# Substitutions in a nanobody directed at a Lactobacillus PAC domain

An arginine on a loop between two strands is the most distinctive residue of this site on the target, a PAC domain-containing protein from Lactobacillus. The binder is a 119-residue nanobody, and both chains are numbered sequentially. Every structure and every effect on binding described here is a computed prediction, not a measurement.

Target sequence: MNLFSIHMPKSVSKVKAIVDDLRSGRKDKHAFWFEVRGRFVYIQYLAVRNKAGEYLGVLEVLQDITDLRALQGKKKEL

Starting nanobody: EVQLLESGGGLVQPGGSLRLSCAASGRNFSDYYIAWFRQAPGKERELVSEILNPSYISYADSVKGRFTISRDNSKNTLYLQMNSLKPEDTAVYYCNAVPKDFDPNPDYWGQGTLVTVSS

Structure prediction before any mutation:
């Protein structure tokens, strides 16, 4: 099994659309965001390709961005 | 669509340990954001611990360092290891699953398993 394989719900049309875009090279990324249990989640599906450009699979990256969405101003210093 | 069945609750002395299990059927846990909740008498149900993916696991402050959530994908089962139990941990513990993709239902719940920590 590819360590970075997508595991998707039974929704065949969504899974197929994501995979088609990533495998074809039409897109290198799909992103979705929503709330779960009071947290705002940002999830990315990134195409993984070898040096020859061949599609190897998909990497799922999930981030809780609740606190990030609340940031104001700027911080450029340590 | 997914059915959740908790087990492992019981009576335990303060300082003791219990391991709760939640067996899923009908669907794979991998299709859901899974969690443990609890509800003590007279209180609102509260989130105890959750897994959003293998790299994102969280705990309520009141249980950090004492409780450990884990899963066994081959058995389609979620676990909660509870150590150093306190009377304040007395509650009905519930397994919860939120679908990763669209589903008419916002989430699914088990029937609960009672944990009593007697002083």
């Amino acid at each position: 099994m590819n360590l970075f394989s997508i595991h998707m719900p039974k929704s065949v049309s969504k899974v197929k659309a994501i995979v088609d875009d990533l495998r074809s090279g039409r897109k290198d990324k799909h992103a979705f965001w929503f709330e779960v249990r009071g947290r705002f989640v940002y999830i990315q599906y990134l195409a993984v390709r070898n040096k020859a450009g061949e599609y190897l699979g998909v990497l799922e990256v999930l981030q809780d961005i609740t606190d990030l969405r609340a940031l104001q101003g700027k911080k450029k210093e340590l | 669509e997914v059915q959740l069945l908790e087990s492992g609750g019981g009576l335990v002395q303060p300082g003791g340990s219990l391991r709760l299990s939640c067996a899923a059927s009908g669907r794979n846990f991998s299709d859901y954001y899974i969690a443990w909740f609890r509800q003590a008498p007279g209180k609102e149900r509260e989130l105890v611990s959750e897994i959003l993916n293998p790299s994102y696991i969280s705990y309520a402050d009141s249980v950090k360092g004492r409780f450990t959530i884990s899963r066994d994908n081959s058995k389609n089962t979620l676990y909660l290891q509870m150590n150093s139990l306190k009377p304040e941990d007395t509650a009905v513990y519930y397994c919860n699953a939120v679908p990763k993709d669209f589903d008419p239902n916002p989430d699914y719940w088990g029937q609960g398993t009672l944990v009593t920590v007697s002083s």

The arginine, target Arg37, rests against binder Ala35 and framework Phe37, and hydrogen-bonds to Asn96. Binder Glu50 forms salt bridges with it and with target Arg39. Binder Tyr33 covers target Phe34, Val36 and Leu62, while Leu52, Asn53 and Tyr56 of CDR2 gather around the same leucine. In CDR3, Asp101 pairs with target Lys14.

## Variant 1

Phenylalanine in place of Tyr56, with isoleucine in place of Val98, is predicted to strengthen binding over the starting design. Position 56 gives up its hydrogen bond to target Asp64, but its ring stays against Leu62 and Asp64 and now meets Arg39. In CDR3, the larger Ile98 packs against target Arg37, which valine only grazed.

The pose shifts, adding a hydrogen bond from binder Ser58 to target Arg39 and a salt bridge from binder Asp103 to target Lys10. Closer packing around the arginines may explain the gain. Both substitutions enter the reference, the best design so far.

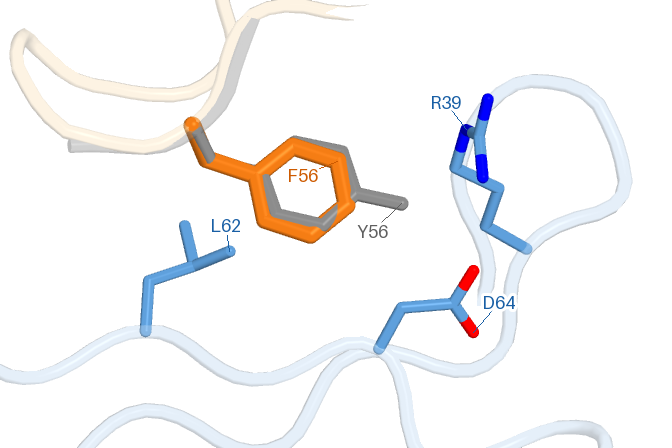
Phenylalanine in place of Tyr56, with the old binder laid onto the new pose, showing the old side chain in gray, the new in orange, and target Arg39, Leu62 and Asp64 in blue. Each close-up shows one of several predicted models, with close polar atoms joined by dashes; the text counts only contacts that most of the models share.

## Variant 2

Arginine in place of Lys100 is computed to be favorable. The CDR3 lysine had no lasting partner, whereas arginine forms a salt bridge with target Glu60, plausibly because its guanidinium reaches farther and pairs well with a carboxylate. Nearby, binder Asp101 gains a hydrogen bond to target Ser11, and binder Phe102 exchanges target Phe34 for Ile18. Arg100 is carried forward.

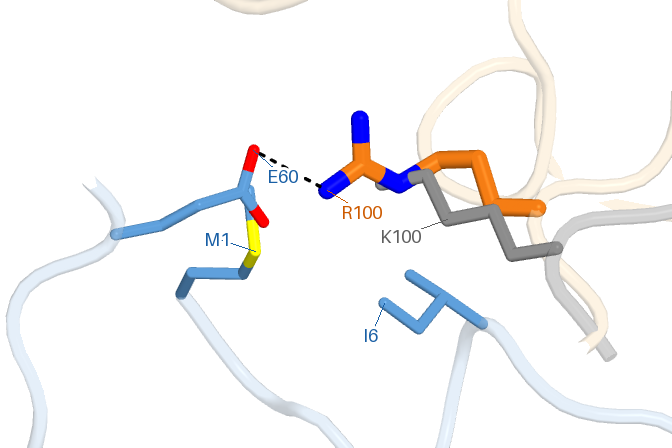
Arginine in place of Lys100, with target Met1, Ile6 and Glu60.

## Variant 3

Phenylalanine in place of Tyr33 and leucine in place of Ile34, both in CDR1, are predicted to weaken binding. The new ring keeps target Phe34 and Val36 and adds Ile43, while binder residue 34 still only brushes target Arg37. These contacts do not explain the loss, and the reference stands.

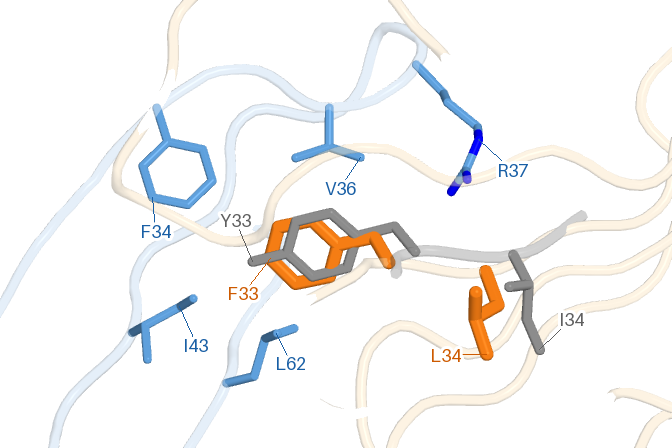
Phenylalanine in place of Tyr33 and leucine in place of Ile34, with target Phe34, Arg37 and Ile43.

## Variant 4

Combining leucine in place of Ile34 with asparagine in place of Asp101 is computed to be strongly unfavorable. In the reference, Asp101 touches target Met8 and hydrogen-bonds to Ser11. The variant cannot be placed reliably on the target, so the structural cause is unknown.

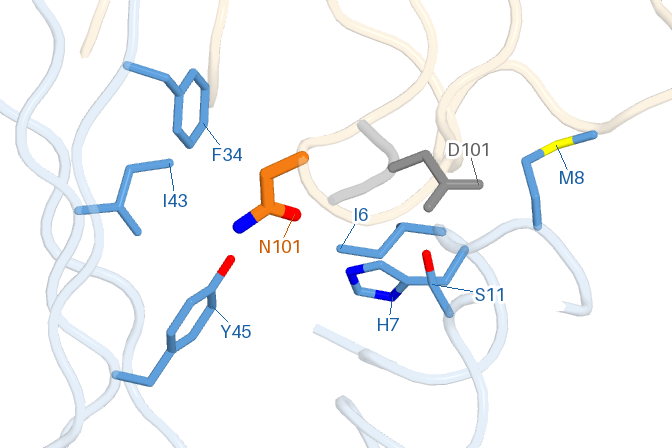
Asparagine in place of Asp101, laid onto the earlier pose, with target Met8 and Ser11.

## Variant 5

Aspartate in place of Tyr33, valine in place of Arg100 and leucine in place of Phe102 are predicted to weaken binding greatly. No dependable pose emerges. Valine cannot keep the salt bridge to target Glu60, and aspartate would bring charge to the nonpolar target Phe34 and Val36. Either could contribute.

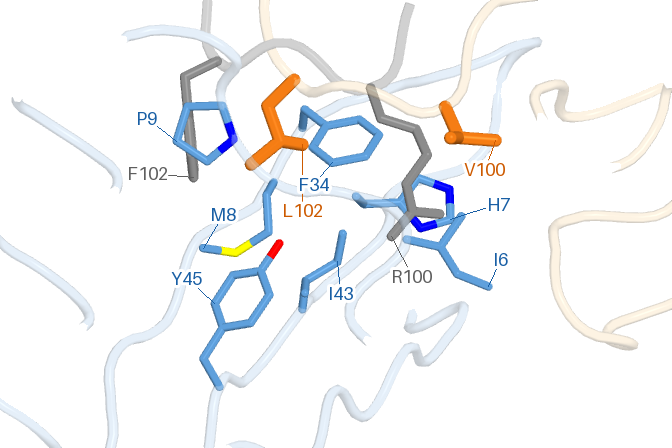
Leucine in place of Phe102 and valine in place of Arg100, with target Met8, Phe34 and Tyr45.

## Variant 6

On its own, phenylalanine in place of Tyr33 is computed to be about neutral. The ring retains target Phe34 and Val36 and gains Ile43, and the backbone hydrogen bond to Arg37 persists, although binder Glu50 loses its packing against target Arg39. The hydroxyl seems dispensable, which points to binder Leu34 as the liability in variant 3. The reference is unchanged.

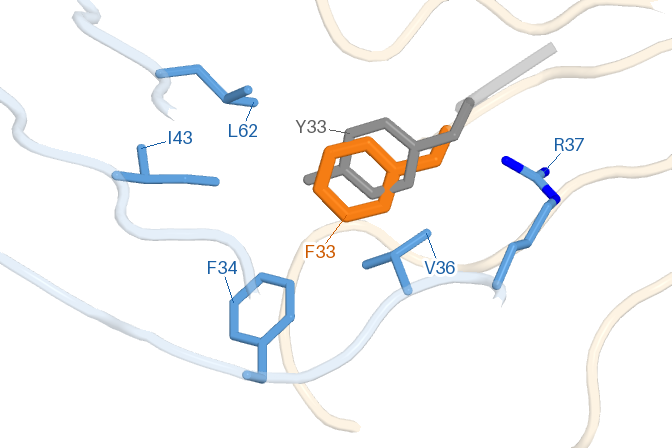
Phenylalanine in place of Tyr33, with target Phe34, Val36 and Ile43.

## Variant 7

Glycine in place of Tyr33, together with tryptophan in place of Phe102, is computed to be highly unfavorable. The binding geometry is unresolved. Glycine removes the ring covering target Phe34 and Val36, and tryptophan may be too bulky where Phe102 met target Lys14, Ile18 and Phe32.

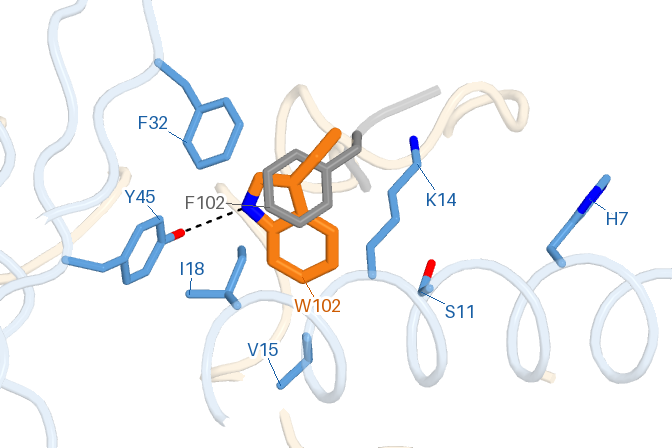
Tryptophan in place of Phe102, with target Lys14, Ile18 and Phe32.

## Variant 8

With glycine in place of Ala35, glutamate in place of Leu52 and aspartate in place of Asn105, binding is predicted to weaken sharply. Without a trustworthy pose, only the old contacts offer clues. Glycine removes the methyl group against target Arg37, and glutamate puts charge beside hydrophobic Leu62. Binder Asn105 hardly reached target Met8.

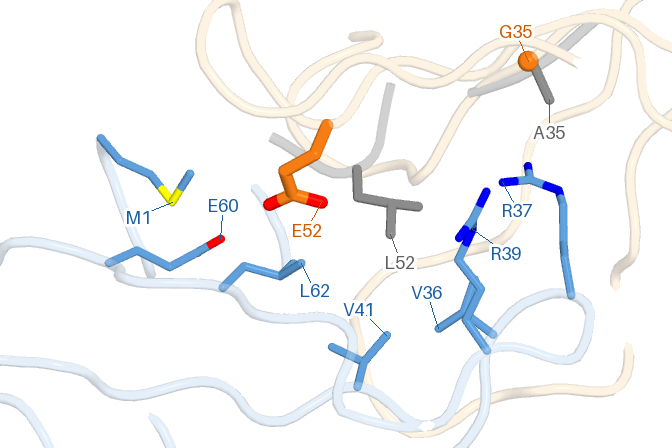
Glutamate in place of Leu52 and glycine in place of Ala35, laid onto the earlier pose, with target Arg37 and Leu62.

## Variant 9

Leucine in place of Phe56, glutamate in place of Asp101 and proline in place of Phe102 are computed to be unfavorable. In a shifted pose, Leu56 lies along target Leu62, Gln63 and Asp64 but leaves Arg39, which also loses its salt bridge to binder Glu50. The new CDR3 residues merely skim target Val15 and Ser11. A looser hold on both Arg39 and the helix may be responsible.

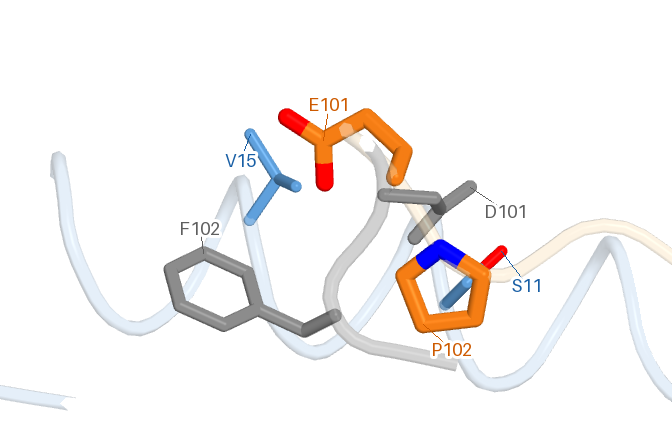
Proline in place of Phe102 and glutamate in place of Asp101, with the old binder laid onto the new pose beside target Ser11 and Val15.

## Variant 10

Phenylalanine in place of Tyr33, proline in place of Phe102 and aspartate in place of Asn105 are predicted to weaken binding. Pro102 abandons target Lys14, Ile18 and Phe32, and Asp105 finds no stable partner. Since Phe33 alone is neutral, the CDR3 substitutions are the likelier cause, perhaps because proline constrains the loop.

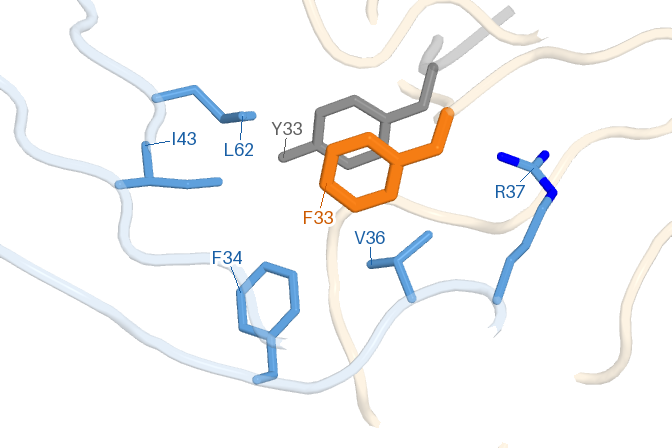
Phenylalanine in place of Tyr33, with target Phe34, Val36 and Ile43.

## Variant 11

Together, phenylalanine in place of Tyr33, leucine in place of Ile34 and proline in place of Phe102 are computed to be unfavorable. The CDR1 contacts match those of variant 3, and Pro102 settles on target Phe34, away from the helix. Because the CDR1 pair is already unfavorable, proline's share is uncertain.

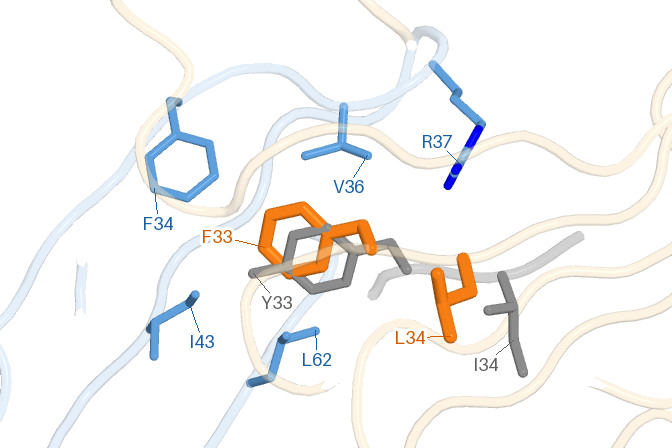
Phenylalanine in place of Tyr33 and leucine in place of Ile34, with target Phe34, Val36 and Arg37.

## Variant 12

Phenylalanine in place of Tyr33, asparagine in place of Asp101 and glutamine in place of Phe102 are predicted to strengthen binding. The pose shifts, with Phe33 preserving the tyrosine's contacts. Asn101 lies against target Ser11 and Lys14 and hydrogen-bonds to the lysine, while Gln102 only just reaches Ser11.

Aromatic packing at position 102 is thus not essential. A polar neighbor may let Asn101 settle on the helix, a dependence on context that would fit variant 4. No substitution can be credited alone, and all three enter the reference.

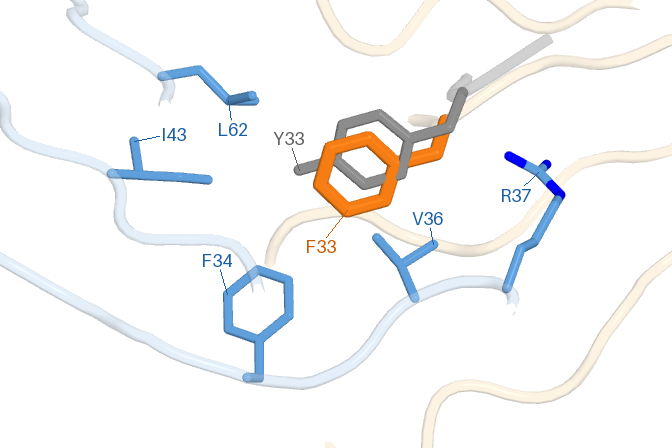
Phenylalanine in place of Tyr33, with target Phe34, Val36 and Arg37.

## Variant 13

Phenylalanine in place of Ile34, proline in place of Leu52 and lysine in place of Arg100 are computed to be strongly unfavorable. The nanobody docks differently, and position 52 moves from target Leu62 to Val15. Lys100 keeps the salt bridge to target Glu60 and adds backbone hydrogen bonds with Tyr55 and Val58, which apparently cannot compensate for the rearrangement.

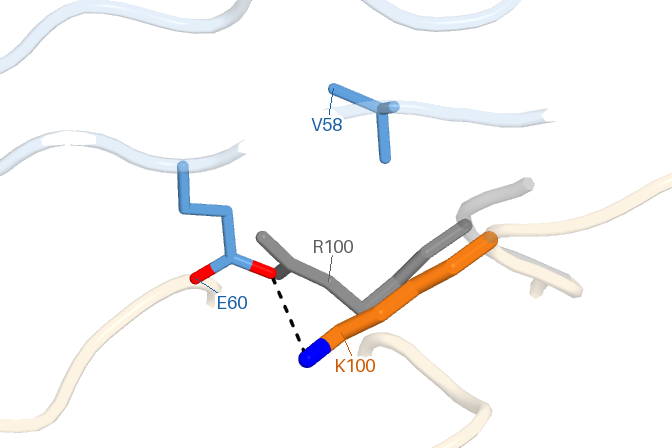
Lysine in place of Arg100, with the old binder laid onto the new pose beside target Val58 and Glu60.

## Variant 14

Leucine in place of Phe33, with aspartate in place of Glu50, is predicted to weaken binding severely. The complex cannot be modelled with confidence. Aspartate keeps the charge but may be too short to span target Arg37 and Arg39, and leucine offers less surface to target Phe34 and Val36.

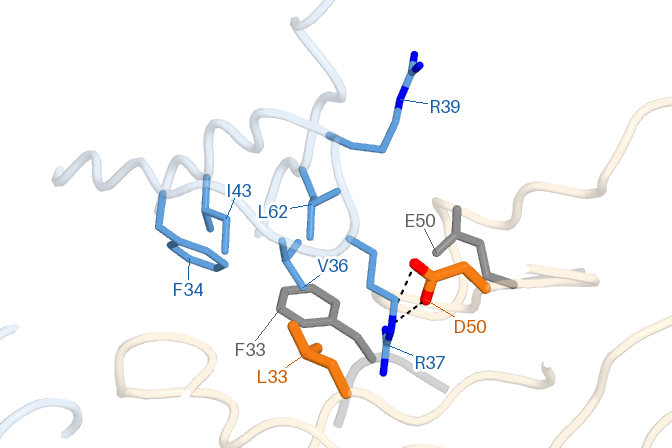
Leucine in place of Phe33 and aspartate in place of Glu50, with target Phe34, Arg37 and Arg39.

## Variant 15

Aspartate in place of Ala35 and glutamine in place of Glu50 are computed to be very unfavorable. No reliable pose is found. Glutamine cannot form salt bridges with the target arginines, and moving the charge to position 35 evidently fails to replace them, possibly because it crowds target Arg37.

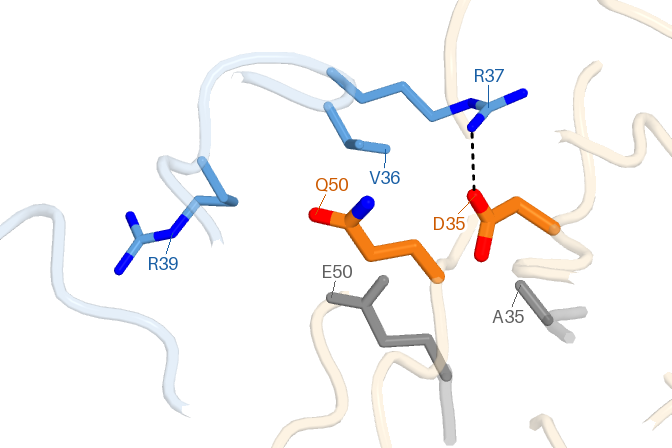
Glutamine in place of Glu50 and aspartate in place of Ala35, with target Arg37 and Arg39.

## Variant 16

With serine in place of Ala35, aspartate in place of Glu50 and glycine in place of Asn53, binding is predicted to weaken greatly. The placement is again uncertain. Besides shortening the acid and adding polarity beside target Arg37, the substitutions remove the side chain of Asn53, a residue that hydrogen-bonds to target Glu60 in the reference.

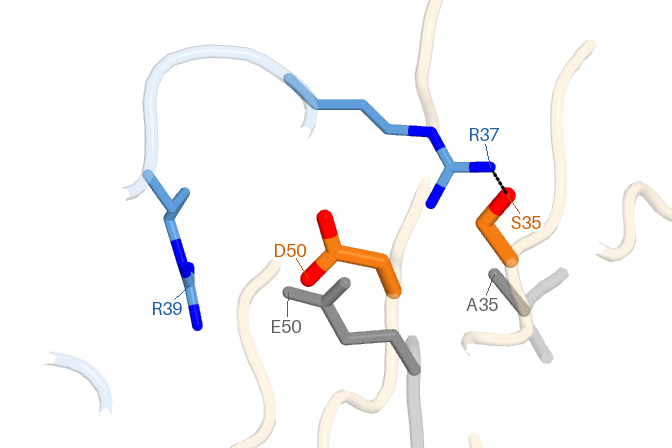
Aspartate in place of Glu50 and serine in place of Ala35, with target Arg37 and Arg39.

## Variant 17

Tyrosine in place of Phe33 and valine in place of Ile34 are computed to be unfavorable. Their own contacts are unchanged, but binder Asn101 loses its hydrogen bond to target Lys14. The effect may be indirect, with Ile34 supporting the nanobody's loops from within. Neither substitution is kept.

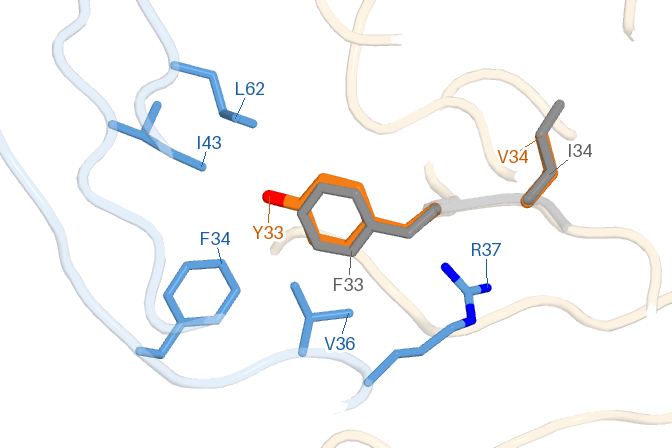
Tyrosine in place of Phe33 and valine in place of Ile34, with target Phe34, Val36 and Arg37.

## The final design and the target's preferences

Variant 12 is the best overall, carrying Phe33, Phe56, Ile98, Arg100, Asn101 and Gln102. It is computed to be far more favorable than the starting design, and its interface is predicted with moderate confidence.

Final nanobody: EVQLLESGGGLVQPGGSLRLSCAASGRNFSDYFIAWFRQAPGKERELVSEILNPSFISYADSVKGRFTISRDNSKNTLYLQMNSLKPEDTAVYYCNAIPRNQDPNPDYWGQGTLVTVSS

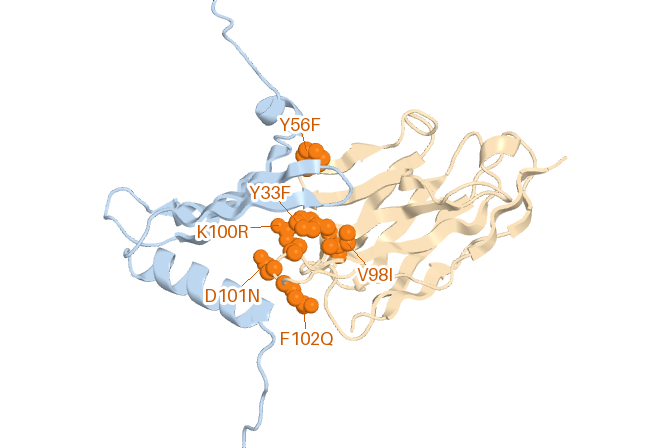
The final complex, with the target pale blue, the binder pale orange and side chains that differ from the start as orange spheres.

The predictions favor a binder that surrounds target Arg37 and Arg39, with Glu50 supplying negative charge, Asn96 and Ser58 hydrogen bonds, and Ala35, Phe37, Phe56 and Ile98 nonpolar packing. They also favor an aromatic ring at position 33 over target Phe34 and Val36, and leucine at 52 against target Leu62. Arginine at 100, facing target Glu60, is the only gain traced to a single substitution. Asparagine at 101 suits the target helix when accompanied by Phe33 and Gln102.

The predictions disfavor replacing binder Ile34, despite its marginal contact. They also disfavor shortening or neutralizing Glu50, altering Ala35 or Leu52, removing the ring at 33 and placing proline at 102, although each of these cautions rests on combined substitutions.